Designing an antibody Fv against a cubilin CUB domain

The binder covers a surface made mostly of loops on a CUB domain of human cubilin. This patch mixes acidic and small polar side chains with a proline, a histidine and a phenylalanine.

Target sequence: CGGVFNFSSGIITSPAYSYADYPNDMHCLYTITVSDDKVIELKFSDFDVVPSTSCSHDYLAIYDGANTSDPLLGKFCGSKRPPNVKSSNNSMLLVFKTDSFQTAKGWKMSFRQT

Starting Fv: VH: EVQLVQSGAEVKKPGSSVKVSCKASGGTSSFLGVSWVRQAPGQGLEWMGGIFNNGVTTNYAQKFQGRVTITADESTSTAYMELSSLRSEDTAVYYCAREDRPTSKYTASWGQGTLVTVSS VL: NFMLTQPHSVSESPGKTVTISCTRSSGDEDLNYVYWYQQRPGSAPTTVIYRNDKRPSGVPDRFSGSIDSSSNSASLTISGLKTEDEADYYCQSDDLSRKVLVFGGGTKLTVL

Co-folded model of the target and the binder:
């Protein structure tokens, strides 16, 4: 799971999105890189990740840069679609982590450079 | 739509074991979870355990840990619950409940229940 | 383990609206997805609400579910009460840390 996305725009989904719940025990990394002088905007069309206190079980985390040491833009779980997320530079890292218990529909998002 | 048919009522002696089956029909061979829930006379519903992620993961309520074994046979679409070291307090109706999430619709079904009577 | 607390009984007249509460006892984790089950006397339970507020096919839209995060509770609301709604109602949620399901004690609904 995961991937490297070197495009000006695209669509990314959680594993098995639309035909099954996402699997347990996933650790998926999604790296987005756009043009040097552009930034990235994410928009969610669907989001359903098992809710937990502080998203401590299943979550989608979004970092402002290519590494988990870069600033955290947001950490999301639950059934409410996250707000649009915008990077400060031309790269972004998404980390989708799921534990060993309970699953949900997953998520679908688009990205574009701006 | 998934239908669940459970095995018939059983009368057991203290110290013995019982194995209840739960056969699914009309659904897919994969499932999100099958739970076993019992109800003693005049009491509420009590979760015993379940088998999840198409049979990969099994979890038990602490009260039943060590006495209950839950399994599934994918080829026959049948789940099983075995309860050992039976006591009179194990007299109850035992239900299976199955949750599926096919691509377009959520489905959930309960079996008809299996009365297990433990008498000396 | 946390507990889910429901009132022991509620009653209301036909045509009216009733709300059944379900409150998580532990304060260190939030209530996650809640399911509601209806059990008529002598029958197996049926699912009337899944994942907080969703209805399985065939469940009337007069059944609705909701979550209140501030009180760590869920509610089942039944409007336009009918005599056939007289049943026991159970809520259920997950203990994600212990990987178990937790059932509420049940609420007997009487339609007078």
């Amino acid at each position: 799971c995961g991937g490297v996305f070197n495009f000006s725009s695209g669509i990314i989904t959680s594993p098995a999105y639309s035909y099954a719940d996402y699997p347990n025990d996933m650790h998926c990394l999604y790296t987005i890189t756009v043009s040097d002088d552009k930034v990235i905007e994410l928009k969610f069309s669907d989001f359903d990740v098992v809710p937990s206190t502080s998203c401590s079980h299943d979550y989608l985390a979004i970092y402002d840069g290519a590494n988990t040491s870069d600033p955290l833009l947001g950490k999301f779980c639950g059934s409410k679609r996250p707000p649009n997320v915008k990077s400060s530079n031309n790269s972004m890292l998404l980390v989708f982590k799921t534990d060993s218990f309970q699953t949900a529909k997953g998520w679908k998002m688009s990205f574009r450079q701006t | 739509e998934v239908q669940l048919v459970q095995s018939g009522a059983e009368v057991k002696k203290p110290g013995s074991s019982v194995k209840v089956s739960c056969k699914a029909s009309g659904g897919t061979s994969s499932f999100l979870g099958v739970s076993w829930v019992r109800q003693a006379p005049g009491q509420g519903l009590e979760w015993m355990g379940g088998i999840f992620n198409n049979g990969v993961t099994t979890n038990y309520a602490q009260k039943f840990q060590g006495r209950v074994t839950i399994t599934a046979d994918e080829s026959t679409s049948t789940a099983y619950m075995e309860l050992s070291s039976l006591r009179s307090e194990d007299t109850a109706v035992y239900y299976c409940a199955r949750e599926d999430r096919p691509t377009s619709k959520y489905t959930a079904s309960w079996g008809q229940g299996t009365l297990v009577t433990v008498s000396s | 383990n946390f507990m889910l607390t429901q009132p022991h009984s509620v009653s209301e007249s036909p045509g009216k609206t009733v709300t059944i509460s379900c409150t998580r006892s532990s304060g260190d984790e939030d209530l996650n997805y809640v399911y509601w089950y209806q059990q008529r006397p002598g029958s197996a339970p049926t699912t009337v609400i899944y994942r907080n507020d969703k209805r399985p096919s065939g469940v009337p839209d007069r059944f609705s579910g909701s979550i209140d995060s501030s009180s760590n509770s869920a509610s089942l609301t039944i409007s336009g009460l009918k005599t056939e709604d007289e049943a026991d109602y159970y809520c259920q949620s997950d203990d994600l840390s212990r990987k178990v399901l937790v059932f509420g004690g049940g609420t007997k609904l009487t339609v007078l």

Binder residues are marked HC (heavy chain) or LC (light chain), and unmarked residues belong to the target. Numbering is sequential along each chain. All structures and effects on binding here are computed, not measured. Each variant is compared with the parent, the best design so far.

Variant 1. HC F52L, HC N53T and LC D30Q replace residues that contact Phe101, Asn24 and Thr53, respectively. Our model suggests that they hardly affect recognition, so the parent stays. HC Thr53 loses the hydrogen bond to Asn24, but HC Leu52 still meets Phe101, and LC Gln30 keeps a bond to Thr53 that runs through the backbone.

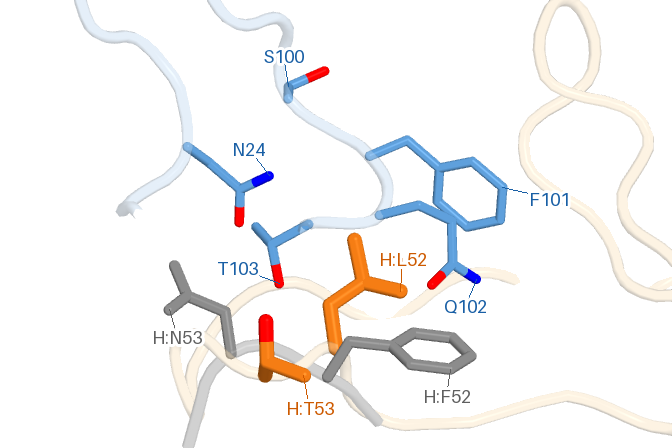
HC F52L and HC N53T near Asn24 and Phe101, with old side chains gray, new ones orange and target residues blue. Here and below, any dashes link polar atoms that lie close in one sampled model; a bond that most other predictions lack is treated as absent in the text.

Variant 2. LC Y33L, LC K99W and LC V100F come together. The tyrosine hydrogen-bonds to Asp48 and touches Pro51, the lysine bonds to Ser100 and lies against Phe101, and the valine grazes Phe101. Taken together, they appear to disfavor binding strongly and are dropped. No reliable pose emerges, perhaps because two polar anchors vanish at once.

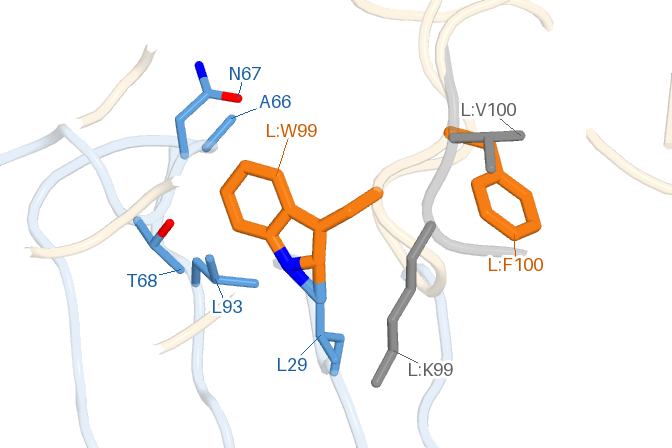
LC K99W and LC V100F, with the old binder laid onto the new pose, near Leu29, Asn67 and Leu93.

Variant 3. LC N32G, LC D94V and LC S97D alter residues that respectively touch Pro51, hydrogen-bond to Gln102 and skim His57. Note that the set improves predicted affinity and gives a new parent. LC Val94 rests against Phe101 and Gln102, LC Asp97 bonds to His57, and LC Gly32 scarcely reaches Pro51. Valine plausibly suits the aromatic neighbor better than a carboxylate does, but no substitution is isolated here.

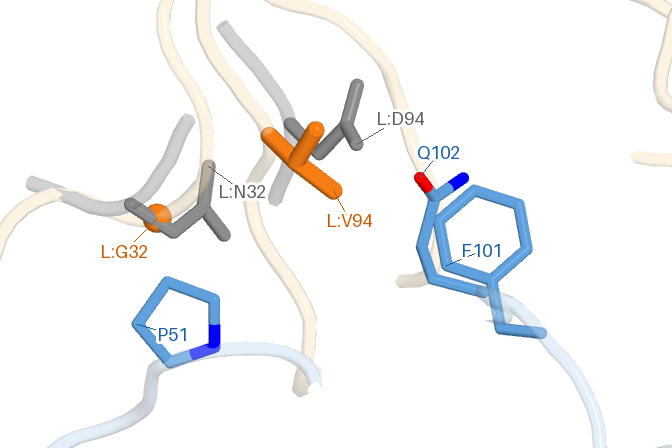
LC D94V and LC N32G with Pro51, Phe101 and Gln102.

Variant 4. LC Y33F removes the hydroxyl that bonds to Asp48 from a ring lying on Val50, Pro51 and Ala104. Our model suggests that this hinders recognition, so tyrosine stays. The ring keeps its packing, which points to the hydrogen bond as the likely loss. LC Lys54 also loses a salt bridge to Asp48.

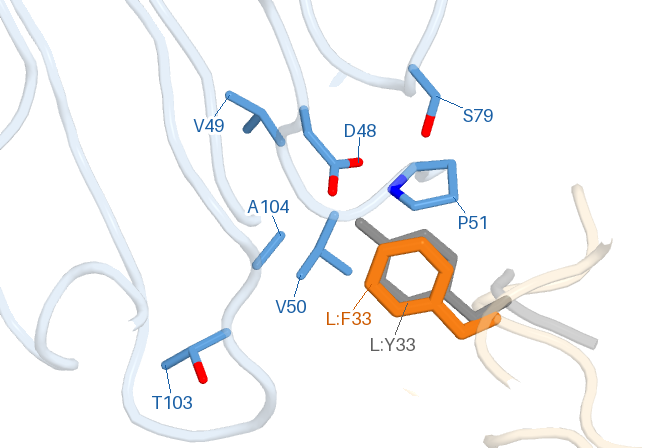
LC Y33F with Asp48, Val50, Pro51 and Ala104.

Variant 5. HC T103N changes a residue that only brushes Ser18, Tyr19 and Ala20. Taken on its own, it appears to favor binding slightly in the model, and it is kept. The asparagine just reaches Tyr19, so the contacts do not explain the gain.

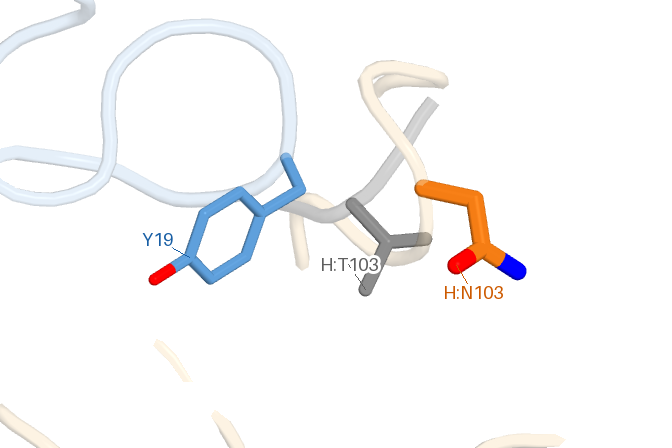
HC T103N beside Tyr19.

Variant 6. HC L32R, LC K99Y and LC V100I replace a leucine against Asp21, the lysine bonded to Ser100 and the valine near Phe101. Note that predicted affinity weakens greatly, and the parent stands. The binder cannot be placed with confidence. Both LC positions also change in variant 2, which casts suspicion on losing the lysine without proving it responsible.

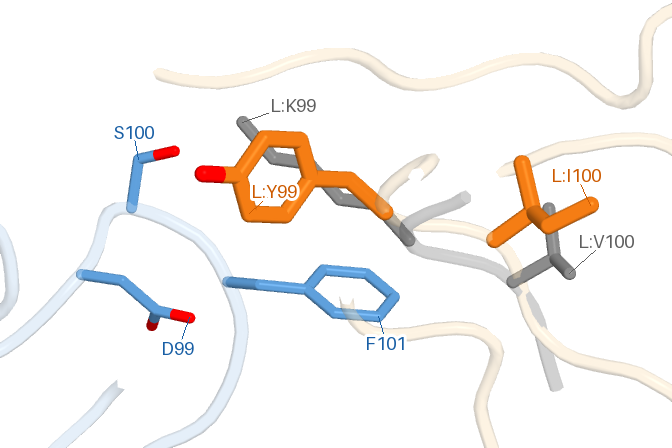
LC K99Y and LC V100I with Asp99, Ser100 and Phe101.

Variant 7. HC L32Y puts a phenol in place of the leucine against Asp21. Our model suggests that recognition is about the same, and the substitution is not kept. The tyrosine touches and hydrogen-bonds to target Thr103, while HC Asn53 loses its bond to Asn24, possibly an even trade.

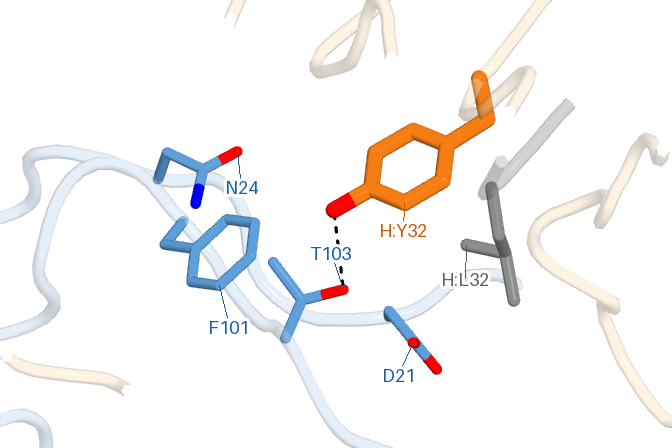
HC L32Y with Asp21, Asn24 and target Thr103.

Variant 8. HC L32N makes that same Asp21 neighbor polar. Taken on its own, it is predicted to favor binding, and this variant becomes the parent. The asparagine makes no lasting target contact, leaving the gain unexplained.

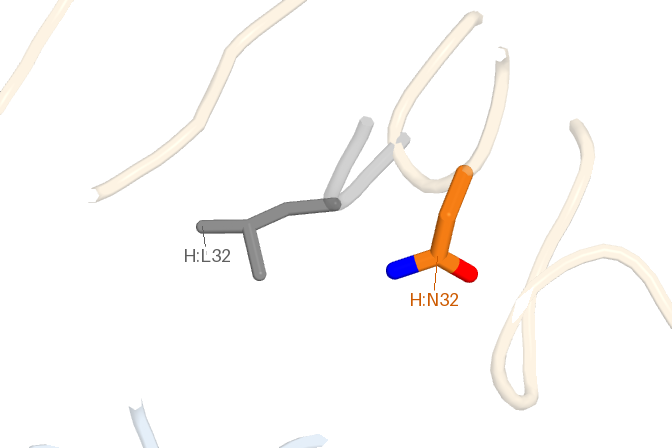
HC L32N, with the old binder laid onto the new pose and no target residue close enough to draw.

Variant 9. HC N53S shortens a residue touching Asn24, and LC Y33P replaces the tyrosine bonded to Asp48. Note that the pair sharply weakens predicted affinity and is discarded. No dependable pose results. Proline is the likelier cause, since it lacks both aromatic ring and hydroxyl and may distort the loop.

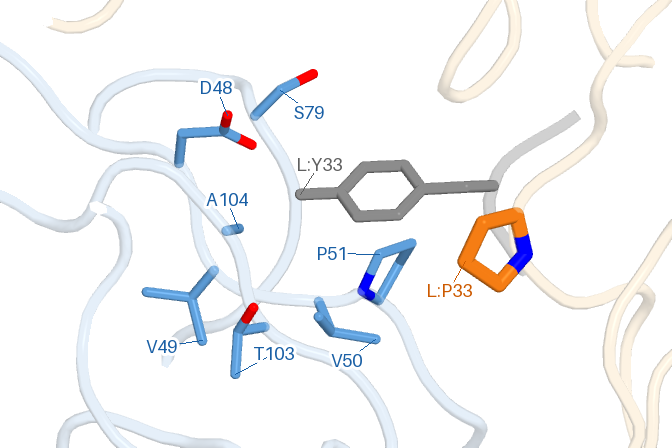
LC Y33P with Asp48, Val50, Pro51 and Ala104.

Variant 10. HC N103G strips the side chain from a residue whose backbone now bonds to that of Tyr19. Our model suggests that recognition is essentially unaffected, and asparagine stays. Glycine makes the same bond, so the side chain seems dispensable in this pose.

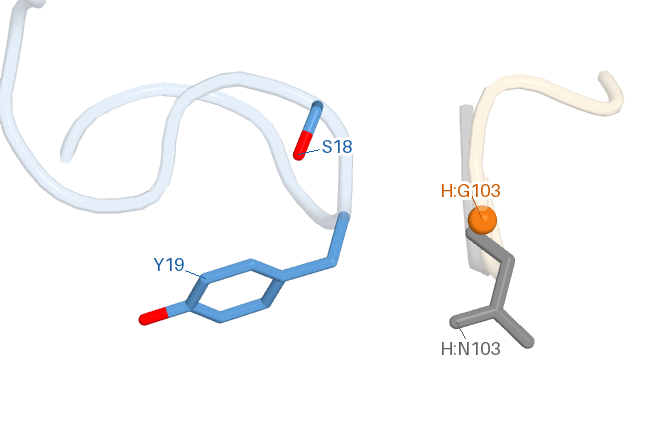
HC N103G with Ser18 and Tyr19.

Variant 11. HC S29F, HC N32L and HC T107L put hydrophobic residues at positions without steady target contacts. Taken together, they appear to favor modelled binding and are carried forward, although one undoes variant 8. None gains a steady contact. However, HC Asn103 leaves Tyr19 and, with HC Pro102, makes backbone bonds to target Thr103, while HC Phe52 and HC Asn53 lose their packing. The effect is probably indirect, through the placement of CDR-H3.

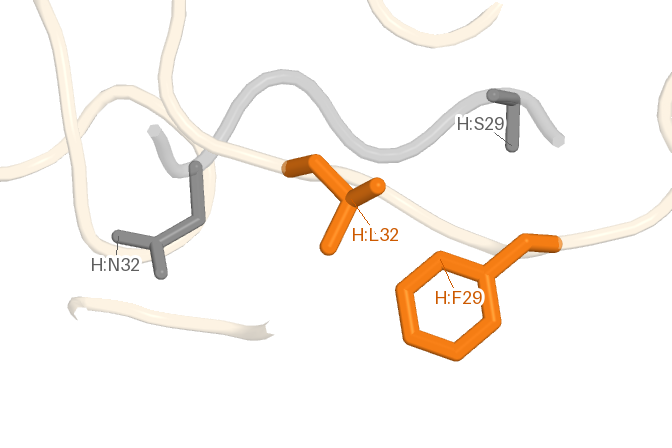
HC S29F and HC N32L, with the old binder laid onto the new pose and no target residue close enough to draw.

Variant 12. LC D97S reverts the aspartate bonded to His57. Note that this leaves predicted affinity about as is, so the parent remains. Serine hardly reaches His57, suggesting that this bond contributes little.

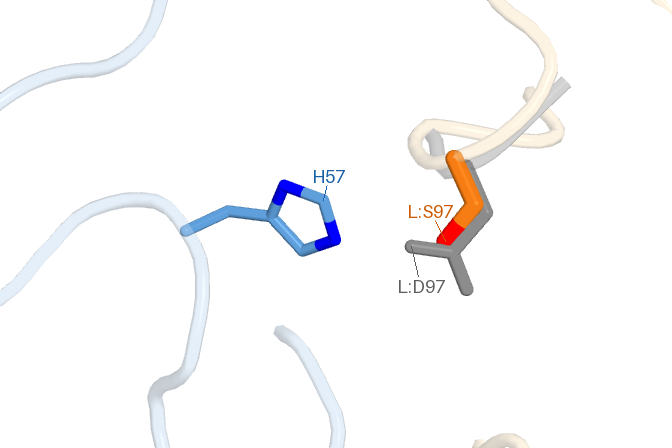
LC D97S beside His57.

Variant 13. HC N103Q lengthens a residue that now bonds to Asn24 and, through its backbone, to target Thr103. Our model suggests that this hinders recognition, and it is dropped. Glutamine still bonds to Asn24, but part of the backbone bonding goes, as does a salt bridge from HC Arg101 to Asp21. The extra methylene may displace the loop.

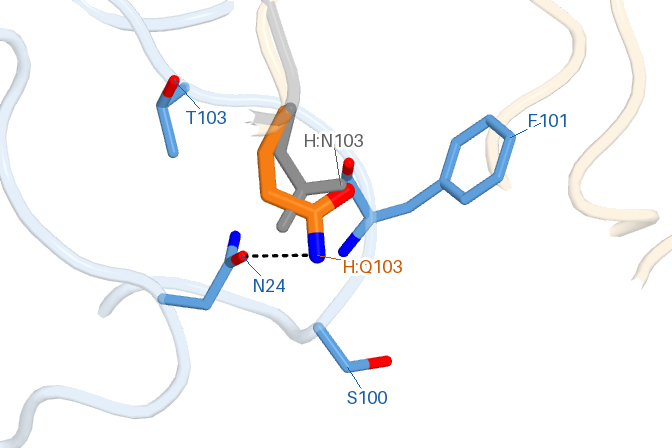
HC N103Q with Asn24, Phe101 and target Thr103.

Variant 14. HC N103T and LC G32N restore starting residues in place of the asparagine bonded to Asn24 and the glycine near Pro51. Taken together, they are predicted to disfavor binding strongly, and the parent stays. The threonine bonds to target Thr103 but not to Asn24. LC Asn32 presses on Pro51, and LC Tyr33 loses packing against Asp48 and Ala104. Either the missing bond or a crowded tyrosine could be responsible.

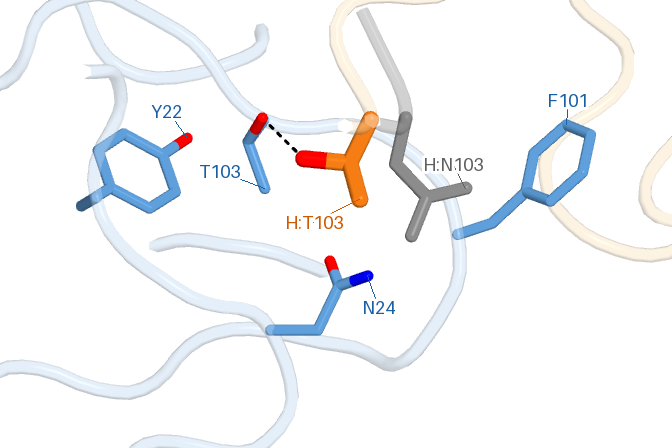
HC N103T with Tyr22, Asn24 and target Thr103.

Variant 15. HC S30G and HC V34T alter CDR-H1 residues with no persistent target contact. Note that they slightly improve predicted affinity and are kept. Neither new residue engages the target, so the contacts offer no explanation.

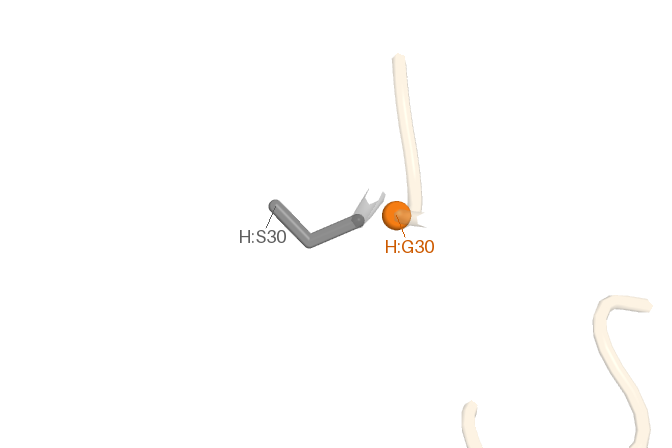
HC S30G, with no target residue close enough to draw.

Variant 16. LC Y33V shrinks the tyrosine that bonds to Asp48 and spans Val50, Pro51 and Ala104. Our model suggests that this severely hinders recognition, so tyrosine is retained. Valine reaches only Pro51. Set beside the milder loss with phenylalanine, this implies that the ring matters as well as the hydroxyl.

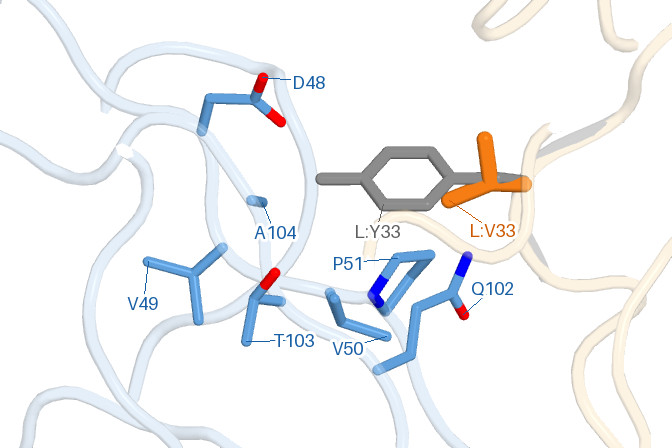
LC Y33V with Asp48, Val50, Pro51 and Ala104.

Variant 17. HC N103G removes the amide bonded to Asn24, and HC K105M replaces a lysine that lies along Phe101 and Gln102 and bonds to the Phe101 backbone. Taken together, they appear to disfavor modelled binding heavily and are rejected. Glycine keeps the backbone bonds and methionine the packing, so the lost side-chain hydrogen bonds are the likely cost. Unlike in variant 10, glycine here gives up an Asn24 contact.

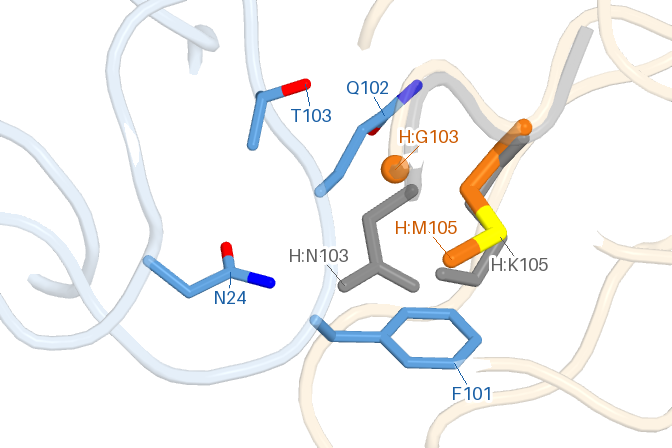
HC N103G and HC K105M with Asn24, Phe101 and Gln102.

Variant 18. HC F29S, HC N103Y and LC V94A replace a phenylalanine without steady contacts, the asparagine bonded to Asn24 and the valine against Phe101 and Gln102. Note that predicted affinity falls steeply, and the parent stands. The new tyrosine touches Asn24 without bonding to it, and alanine hardly reaches the valine's partners. Both losses may contribute, as may an indirect effect of HC Ser29.

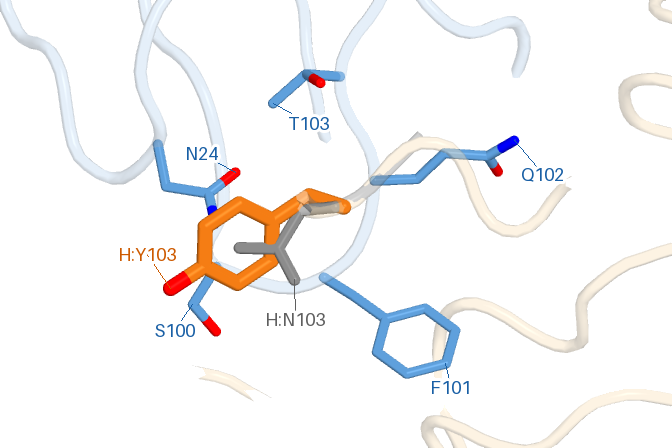
HC N103Y with Asn24, Phe101 and target Thr103.

The best design is variant 15, which is predicted to bind far better than the start and has a confidently modelled interface. It carries HC S29F, S30G, V34T, T103N and T107L, with LC N32G, D94V and S97D.

Final Fv: VH: EVQLVQSGAEVKKPGSSVKVSCKASGGTFGFLGTSWVRQAPGQGLEWMGGIFNNGVTTNYAQKFQGRVTITADESTSTAYMELSSLRSEDTAVYYCAREDRPNSKYLASWGQGTLVTVSS VL: NFMLTQPHSVSESPGKTVTISCTRSSGDEDLGYVYWYQQRPGSAPTTVIYRNDKRPSGVPDRFSGSIDSSSNSASLTISGLKTEDEADYYCQSVDLDRKVLVFGGGTKLTVL

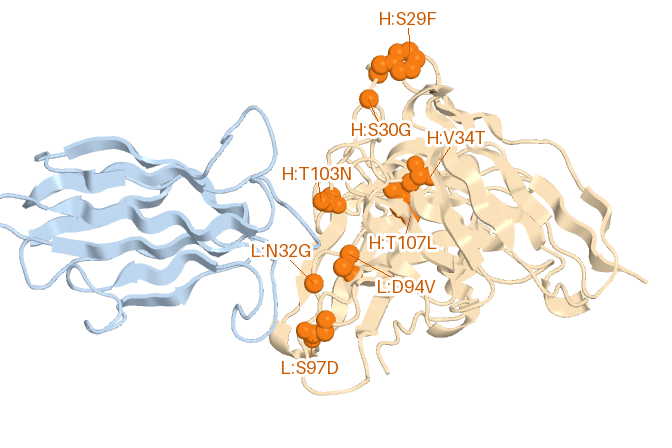
The final complex, with the target pale blue, the binder pale orange and side chains that differ from the start as orange spheres.

The predictions most clearly favor tyrosine at LC 33, with its hydroxyl on Asp48 and its ring across Val50, Pro51 and Ala104. Once CDR-H3 lies against target Thr103, they also favor a short amide at HC 103 to meet Asn24. Evidence from combined substitutions supports glycine at LC 32, valine at LC 94 against Phe101 and Gln102, and lysines at LC 99 and HC 105, which lie on Phe101 while donating hydrogen bonds. LC Arg51, paired with Asp21, and LC Leu96, against Val50 and His57, also belong to the interface but are never varied.

The predictions argue against trimming LC Tyr33 or lengthening HC Asn103 and, less certainly, against aromatic replacements for LC Lys99. They favor side chains that both pack and hydrogen-bond, and they leave room for gains at HC loop positions outside the contact surface.